A surface made mostly of nonpolar helix faces, interrupted by a cluster of charges, asks a binder to cover greasy side chains while leaving charged ones with either a partner or water. That was the problem posed by this site on a DUF1772-domain-containing protein from leotiomyceta, approached here with a 64-residue minibinder. Nothing was measured at the bench: all structures and all effects on binding were computed.

Target sequence: MDSTTRVIQAIGLTSSIFLAGANIGASHLTVPLLYQQPISINTAFFKDFYIRGAVTLVPLSIVSASASAFAAYLVPSQRTIWVAAAVTTISQIPWTGLVMMGTNNRLNAIAASKVELEKASKEEVVDLLKRWRWMNIVRGSLALVGGLTAVWAAMSE

Starting binder: LALAIALYNNLSPKDREAYLIFISIVFKAIAYSEKMMDKVDKDDADGGEDAEKEKNKIADSLIW

Here is the predicted structure of the unmutated complex.
């Protein structure tokens, strides 16, 4: 197997595992720390946290799925496994757009507007954060399964 | 460092090449990520209503 194919496989599998760690770590370590904070603080924190995640992890998810899809092209004998890895990893995007976007939009709207902040209650914000946490665990698990599928393909070569 | 060099010396020439290329890409990705975070940090430090509007645009345009 040539060096180019090895590098593409390595990018696909390691970036998908990193995405899993970043997302699951955010849900286990970071988000629950916000529940007890005043809503002026925890919604502002979430907005900043969201922007940092978006500018780093969204591009990485595209790179990861693209690398695993390219590995499927480069290794015809393992095409099905690498396609499964790519599809599972890219599933984060429709999960975010279909499942998480409403919660993201409400949390970011509260952070961006004094009017919405005054309308919001602690109970609403904590419910939104708890929903986001769970949905983000699922998102991170998609990347984990995609990454482990890619690891299994690489180990089976 | 010494252990990493010893492991590298046990790889085939093709595996050495792939390993070096991959490590280079990882460090370049880290450097790029740091540059992007510096941009985010600089916008926050500038503050004000214009910085807040820019952050709102980013939040609306990127879906995470």
């Amino acid at each position: 197997m040539d060096s180019t194919t090895r590098v593409i496989q390595a990018i696909g599998l390691t970036s998908s595992i990193f995405l899993a760690g970043a997302n699951i770590g955010a849900s286990h370590l970071t988000v629950p720390l916000l529940y007890q904070q005043p809503i002026s603080i925890n919604t502002a924190f979430f907005k900043d946290f969201y922007i940092r995640g978006a500018v780093t992890l969204v591009p990485l998810s595209i790179v990861s799925a693209s690398a695993s899809a390219f590995a499927a092209y480069l290794v015809p004998s393992q095409r099905t496994i690498w396609v499964a890895a790519a599809v599972t990893t890219i599933s984060q995007i429709p999960w975010t757009g279909l499942v998480m976007m409403g919660t993201n939009n409400r949390l970011n709207a509260i952070a961006a507007s004094k009017v919405e902040l005054e309308k919001a209650s602690k109970e609403e914000v904590v419910d939104l954060l708890k929903r986001w946490r769970w949905m983000n665990i699922v998102r991170g698990s998609l990347a984990l399964v995609g990454g482990l599928t890619a690891v299994w393909a690489a180990m089976s070569e | 460092l010494a252990l990493a060099i010893a492991l590298y010396n046990n790889l085939s020439p093709k595996d050495r090449e792939a390993y070096l290329i991959f490590i280079s890409i990882v460090f370049k990705a880290i450097a790029y990520s740091e540059k992007m975070m510096d941009k985010v940090d600089k916008d926050d430090a500038d503050g004000g209503e214009d910085a807040e509007k820019e952050k709102n645009k980013i939040a609306d345009s990127l879906i995470w």

The starting design served as the first reference. Its second helix ran from target Ser3 to Arg52, its third helix lay by target Lys47 and Ile51, and its tail ended in Trp64, nestled among target side chains that included Tyr50, Trp132 and Arg139. Each mutant was made from the reference, meaning the best design so far, and compared with it.

F22W gave a poorer predicted binder. Phe22, in the binder's second helix, had rested against target Ala10, Ile11 and Thr14, whereas the tryptophan mutant could not be placed reliably. The larger indole may have fitted that patch badly.

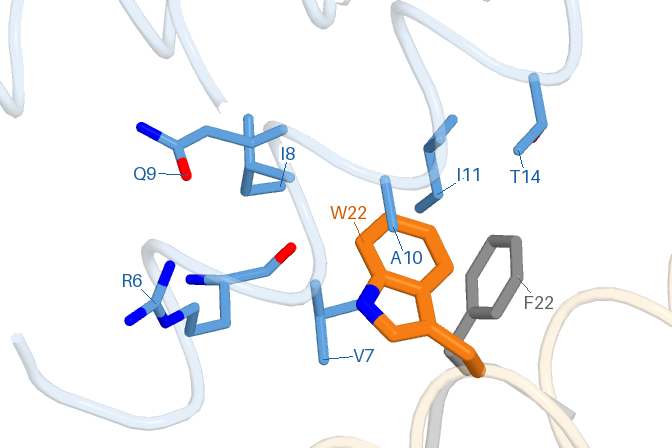
F22W, with the mutant laid onto the earlier pose near target Ala10, Ile11 and Thr14, shows the old side chain in gray, the new one in orange and target residues in blue. The close-ups each come from a single predicted structure, whose polar contacts are dashed; the description keeps to bonds found in a majority of the models.

A4V left predicted binding essentially unchanged and was not kept. Ala4, in the binder's first helix, had made no lasting contact with the target. The mutant's placement was uncertain, so nothing could be said about what valine touched.

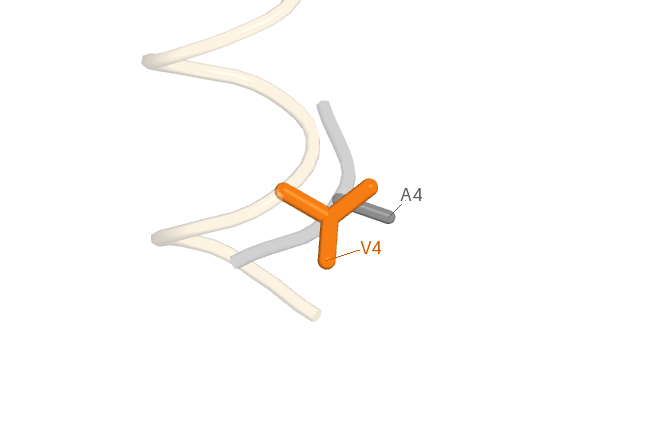
A4V is shown with no target residue near enough to be drawn.

Together, F22L and L62K were predicted to weaken binding. The first shrank the side chain facing target Ile11. The second put a charge in the binder's tail, where Leu62 had covered target Ala54 and Val55 and hydrogen-bonded to Tyr50 through the backbone. No trustworthy complex emerged, and the two effects could not be separated.

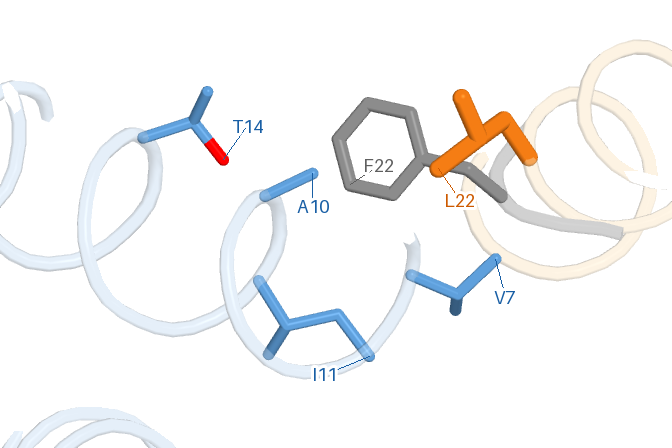
F22L is shown beside target Val7, Ala10, Ile11 and Thr14.

A18P made a better predicted binder and became the reference. In the second helix, proline lay against target Ser3 and Arg6 just as alanine had, while binder Lys14 lost its backbone hydrogen bond to Ser3. These contacts did not explain the gain. Proline restricts the backbone and may have changed how this end of the helix was presented.

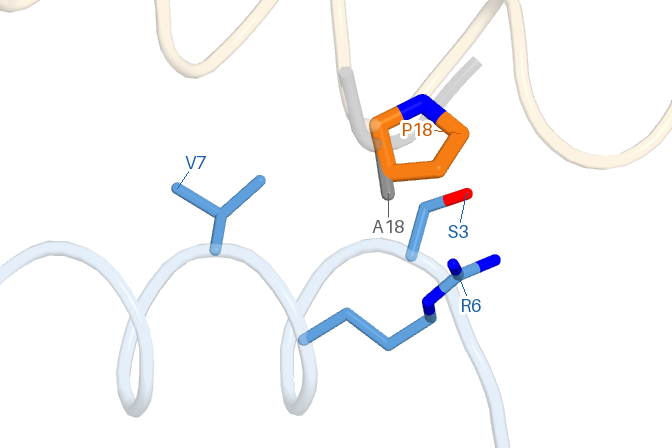
A18P is shown with target Ser3, Arg6 and Val7.

M37F was predicted to weaken binding greatly. Met37, farther along the second helix, had leaned on target Arg52, and with phenylalanine there was no dependable pose. A flexible methionine can adapt to the long arm of an arginine in ways that a rigid ring perhaps could not.

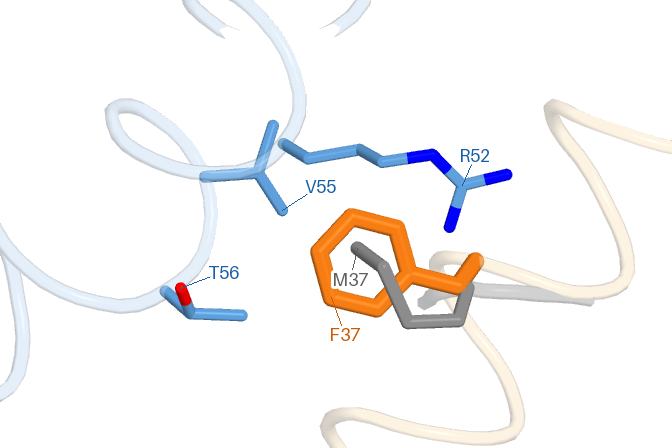
M37F is shown near target Arg52, Val55 and Thr56.

With W64Y, the design was a poorer predicted binder. The terminal tryptophan had touched target Phe49, Tyr50, Gly53, Ala54, Leu57, Val58, Trp132 and Arg139, with backbone hydrogen bonds to Tyr50, Asn104 and Arg139. The tyrosine mutant's position was unresolved, but a smaller side chain would plausibly have filled this pocket less completely.

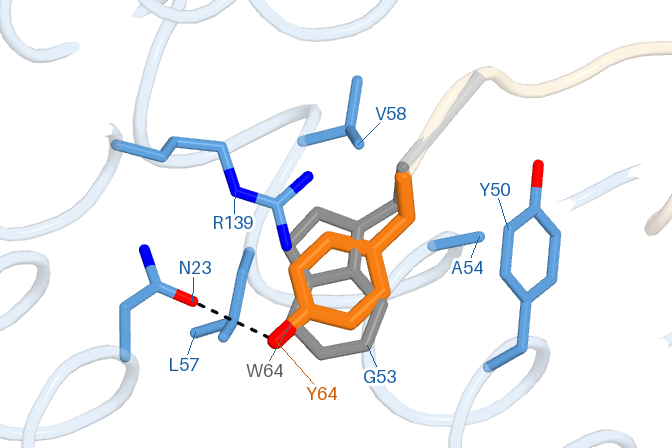
W64Y is shown among target residues including Tyr50, Ala54, Leu57, Val58 and Arg139.

E34G produced a far better predicted binder, which took over as the reference. Neither glutamate nor glycine at this second-helix position held a steady contact, but the binder shifted on the target. Binder Leu7 now met target Thr4 and Val7, with a backbone hydrogen bond to Thr4. Binder Asp15 gave up a salt bridge to target Arg6, and binder Glu17 and Pro18 left Ser3. The benefit seemed to come from this new seating, although why glycine promoted it was unclear.

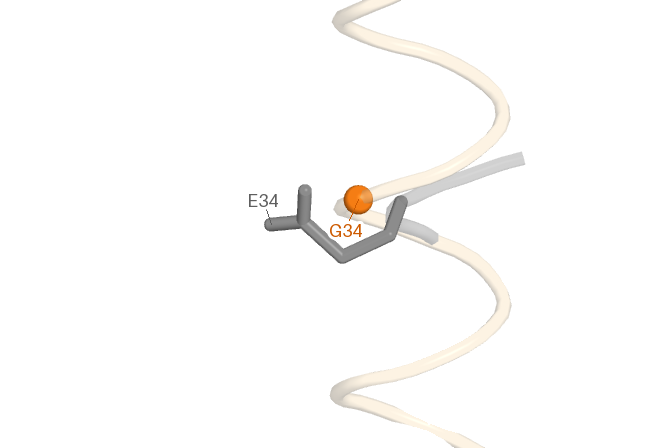
E34G is shown with the old binder laid onto the new pose and no target residue within drawing range.

L62R was predicted to weaken binding. Arginine kept the tail's backbone hydrogen bond to target Tyr50 but traded leucine's contact with Ala54 for packing and a hydrogen bond at Asn105. Nearby contacts rearranged: binder Ile63 moved from target Met101 to Ala54, and binder Asn56 left target Ala112. As the earlier lysine mutant also allowed, a positive charge may have suited this spot less than a nonpolar group.

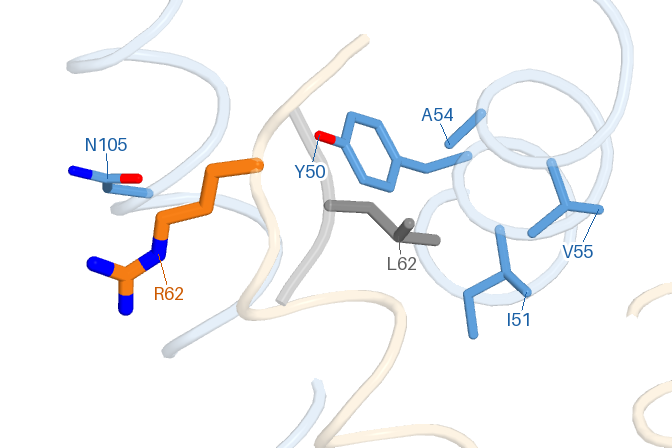
L62R is shown with target Tyr50, Ala54, Val55 and Asn105.

L11Q also yielded a poorer predicted binder. Leu11, in the loop after the first helix, had sat against target Thr4, while glutamine only grazed Asp2 and Thr4. Binder Leu7, Asn10 and Lys14 lost hydrogen bonds to target Thr4, Ser3 and Tyr73, respectively, despite new packing by binder Tyr19 and Ile25. Leucine probably helped hold this corner in register.

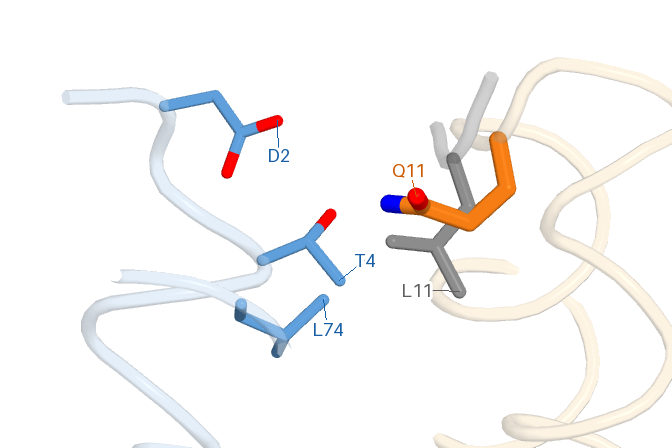
L11Q is shown beside target Asp2, Thr4 and Leu74.

Predicted binding was much weaker after K55Y. From the third helix, Lys55 had formed a salt bridge with target Asp48 and lain along Ile51. Tyrosine still touched Ile51, reached Lys47 and hydrogen-bonded to Asp48, but could not balance the aspartate's charge. Farther away, binder Phe22, Ile25 and Tyr32 came off target Ile11, Val63 and Val55, suggesting that the cost spread along the interface.

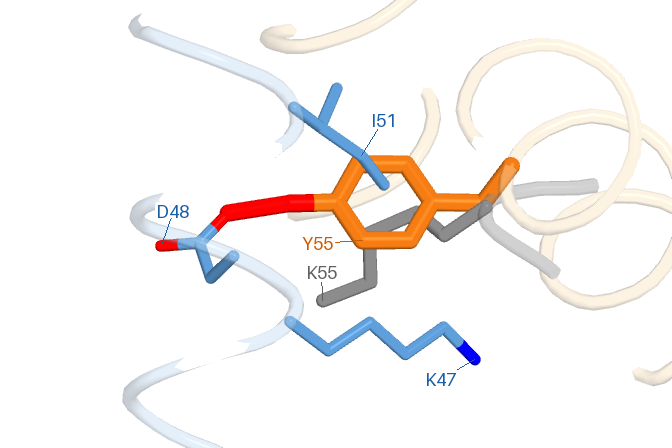
K55Y is shown facing target Lys47, Asp48 and Ile51.

S33N led to a far poorer predicted binder. Ser33, midway along the second helix, had hydrogen-bonded to the backbone of target Val55. Asparagine preserved that bond and added one to Thr56, yet binder Ala29, Met37 and Val40 lost their packing on target Pro59, Thr56 and Ile51. The larger side chain may have propped the helices apart.

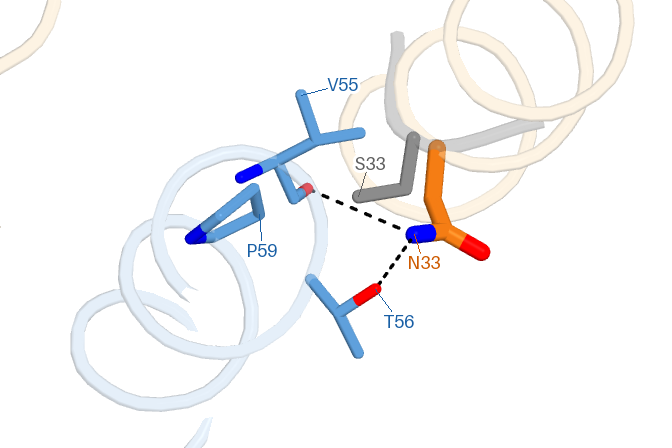
S33N is shown with target Val55, Thr56 and Pro59.

N56L was predicted to weaken binding. In the third helix, leucine retained asparagine's contact with target Ala112 but could not hydrogen-bond to Lys47. Binder Ala59 gained a contact with target Tyr50, which apparently did not make up for the lost polar partner.

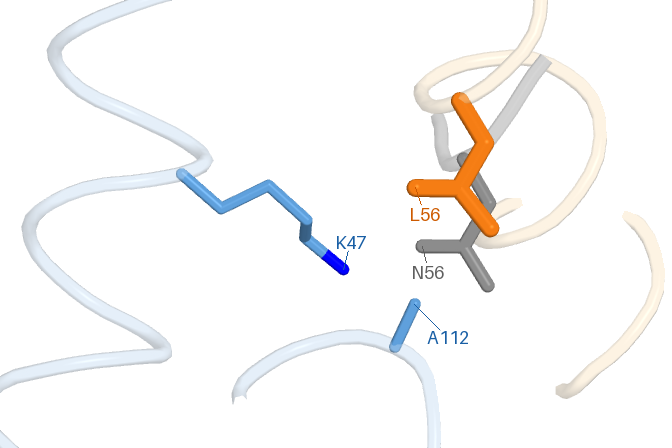
N56L is shown with target Lys47 and Ala112.

F22L combined with D41N made no appreciable difference to predicted binding, and the reference stayed. In the shifted pose, Phe22 lay among target Ile8, Ile11, Ser66, Ala67 and Phe70, and leucine kept all but Ile11. At binder position 41, a salt bridge to target Arg52 became a hydrogen bond. Both substitutions may have been mild, though opposing effects could not be excluded. This tolerance cast some suspicion on L62K in the earlier pair, but that pair had been tested before the shift.

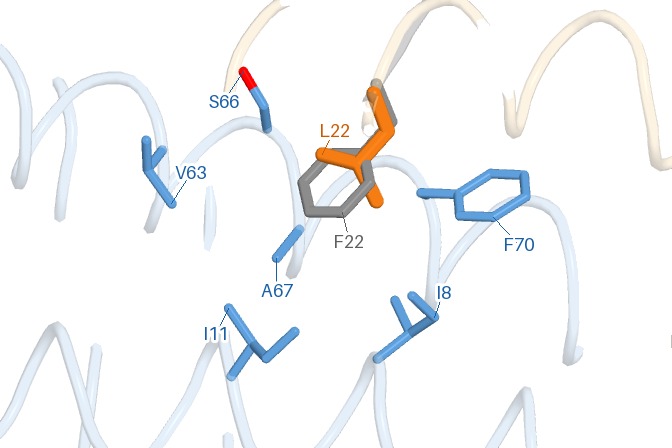
F22L is shown among target Ile8, Ile11, Ser66, Ala67 and Phe70.

W64I resulted in a poorer predicted binder. Isoleucine kept the backbone hydrogen bonds to target Tyr50 and Asn104, but lost the one to Arg139 and packed only against Val58. The salt bridge from binder Lys55 to target Asp48 also disappeared, although binder Ser33 and Leu62 gained some packing. Together with the tyrosine result, this suggested that the pocket favored the broad indole.

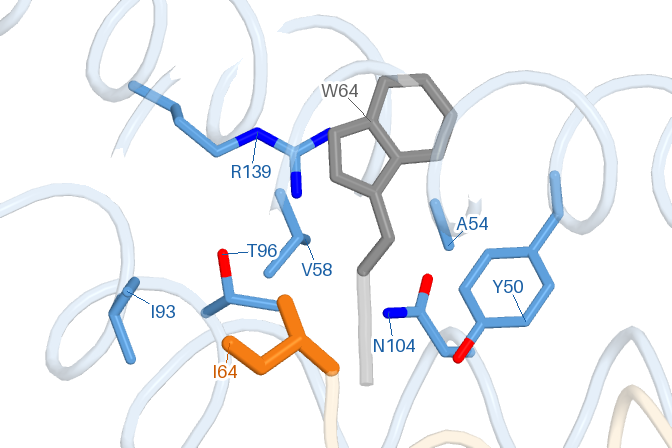
W64I is shown with target residues including Tyr50, Val58, Asn104 and Arg139.

For M36F, the prediction was a large weakening of binding. Phenylalanine touched target Val55 from the second helix, as methionine had. However, binder Tyr32 and Ile25 lost contact with target Val55 and Val63, and binder Lys14 lost its backbone hydrogen bond to target Tyr73. The stiff ring may have disturbed the way the whole helix lay.

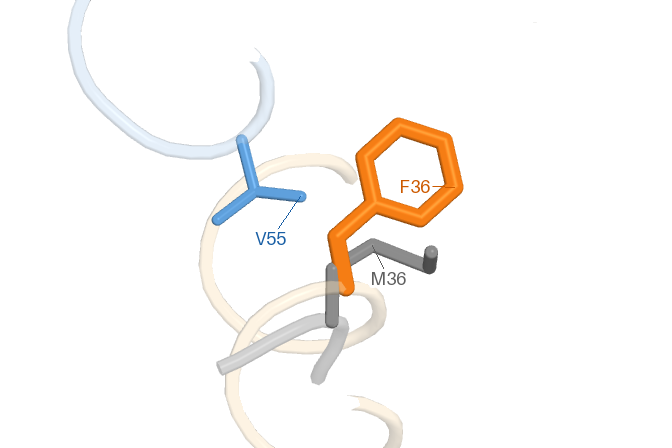
M36F is shown next to target Val55.

D15N and D43L together were predicted to strengthen binding, and both were kept. Near the start of the second helix, Asn15 still lay against target Tyr73 and Leu74, without the hydrogen bond that aspartate had made to Tyr73. Binder position 43 had no persistent contact before or after. Binder Leu62 gained packing on target Ile51, while binder Glu52 came near the like-charged target Asp48. Removing negative charge may have helped beside a largely nonpolar surface, but neither substitution could be credited alone.

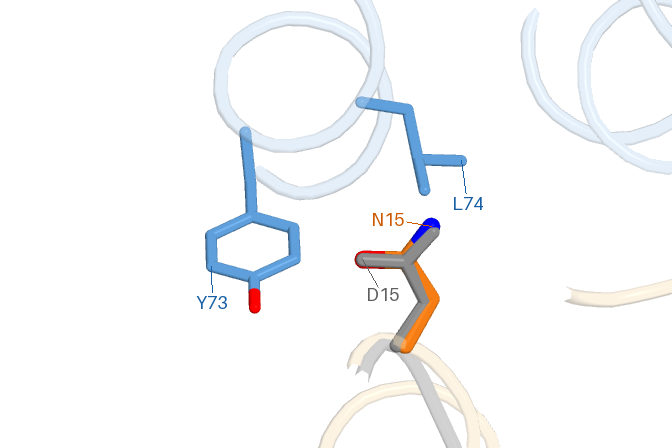
D15N is shown against target Tyr73 and Leu74.

The best design overall carried D15N, A18P, E34G and D43L. It was a far better predicted binder than the starting design, and its interface was modelled with confidence.

Final binder: LALAIALYNNLSPKNREPYLIFISIVFKAIAYSGKMMDKVDKLDADGGEDAEKEKNKIADSLIW

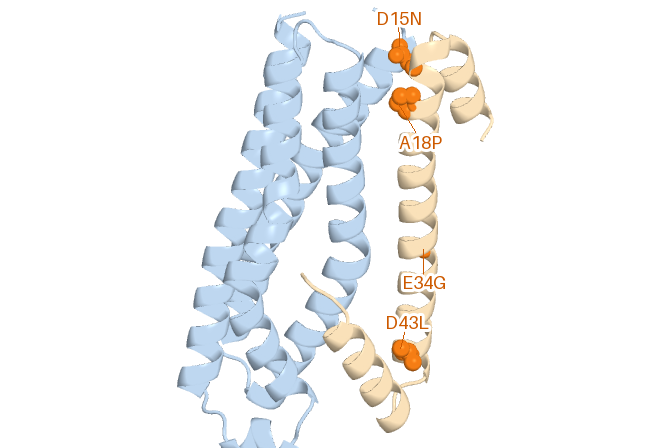
The whole final complex is shown with the target in pale blue, the binder in pale orange and the side chains that differ from the start as orange spheres.

The predictions favored a binder with tryptophan at position 64, filling the target pocket around Tyr50, Trp132 and Arg139, and leucine at 62, covering target Ile51, Ala54 and Val55. The target's charged cluster was best met by binder Lys55 for Asp48 and Asn56 for Lys47, with binder Asp41 and Asp44 facing Arg52. Along the second helix, the preference was for a small Ser33, flexible Met36 and Met37, and phenylalanine at 22, where leucine appeared tolerable in the later pose. Binder Leu11 supported the end by target Thr4. Pro18, Gly34 and the Asn15 and Leu43 pair were favored for reasons the contacts left open.

The substitutions to avoid, by these predictions, were bulkier or stiffer side chains at binder positions 22, 33, 36 and 37, smaller ones at 64, positive charge at 62, a polar group at 11, and removal of the charged or polar partners at 55 and 56. An extra local hydrogen bond was no guarantee of better predicted binding when packing elsewhere was lost.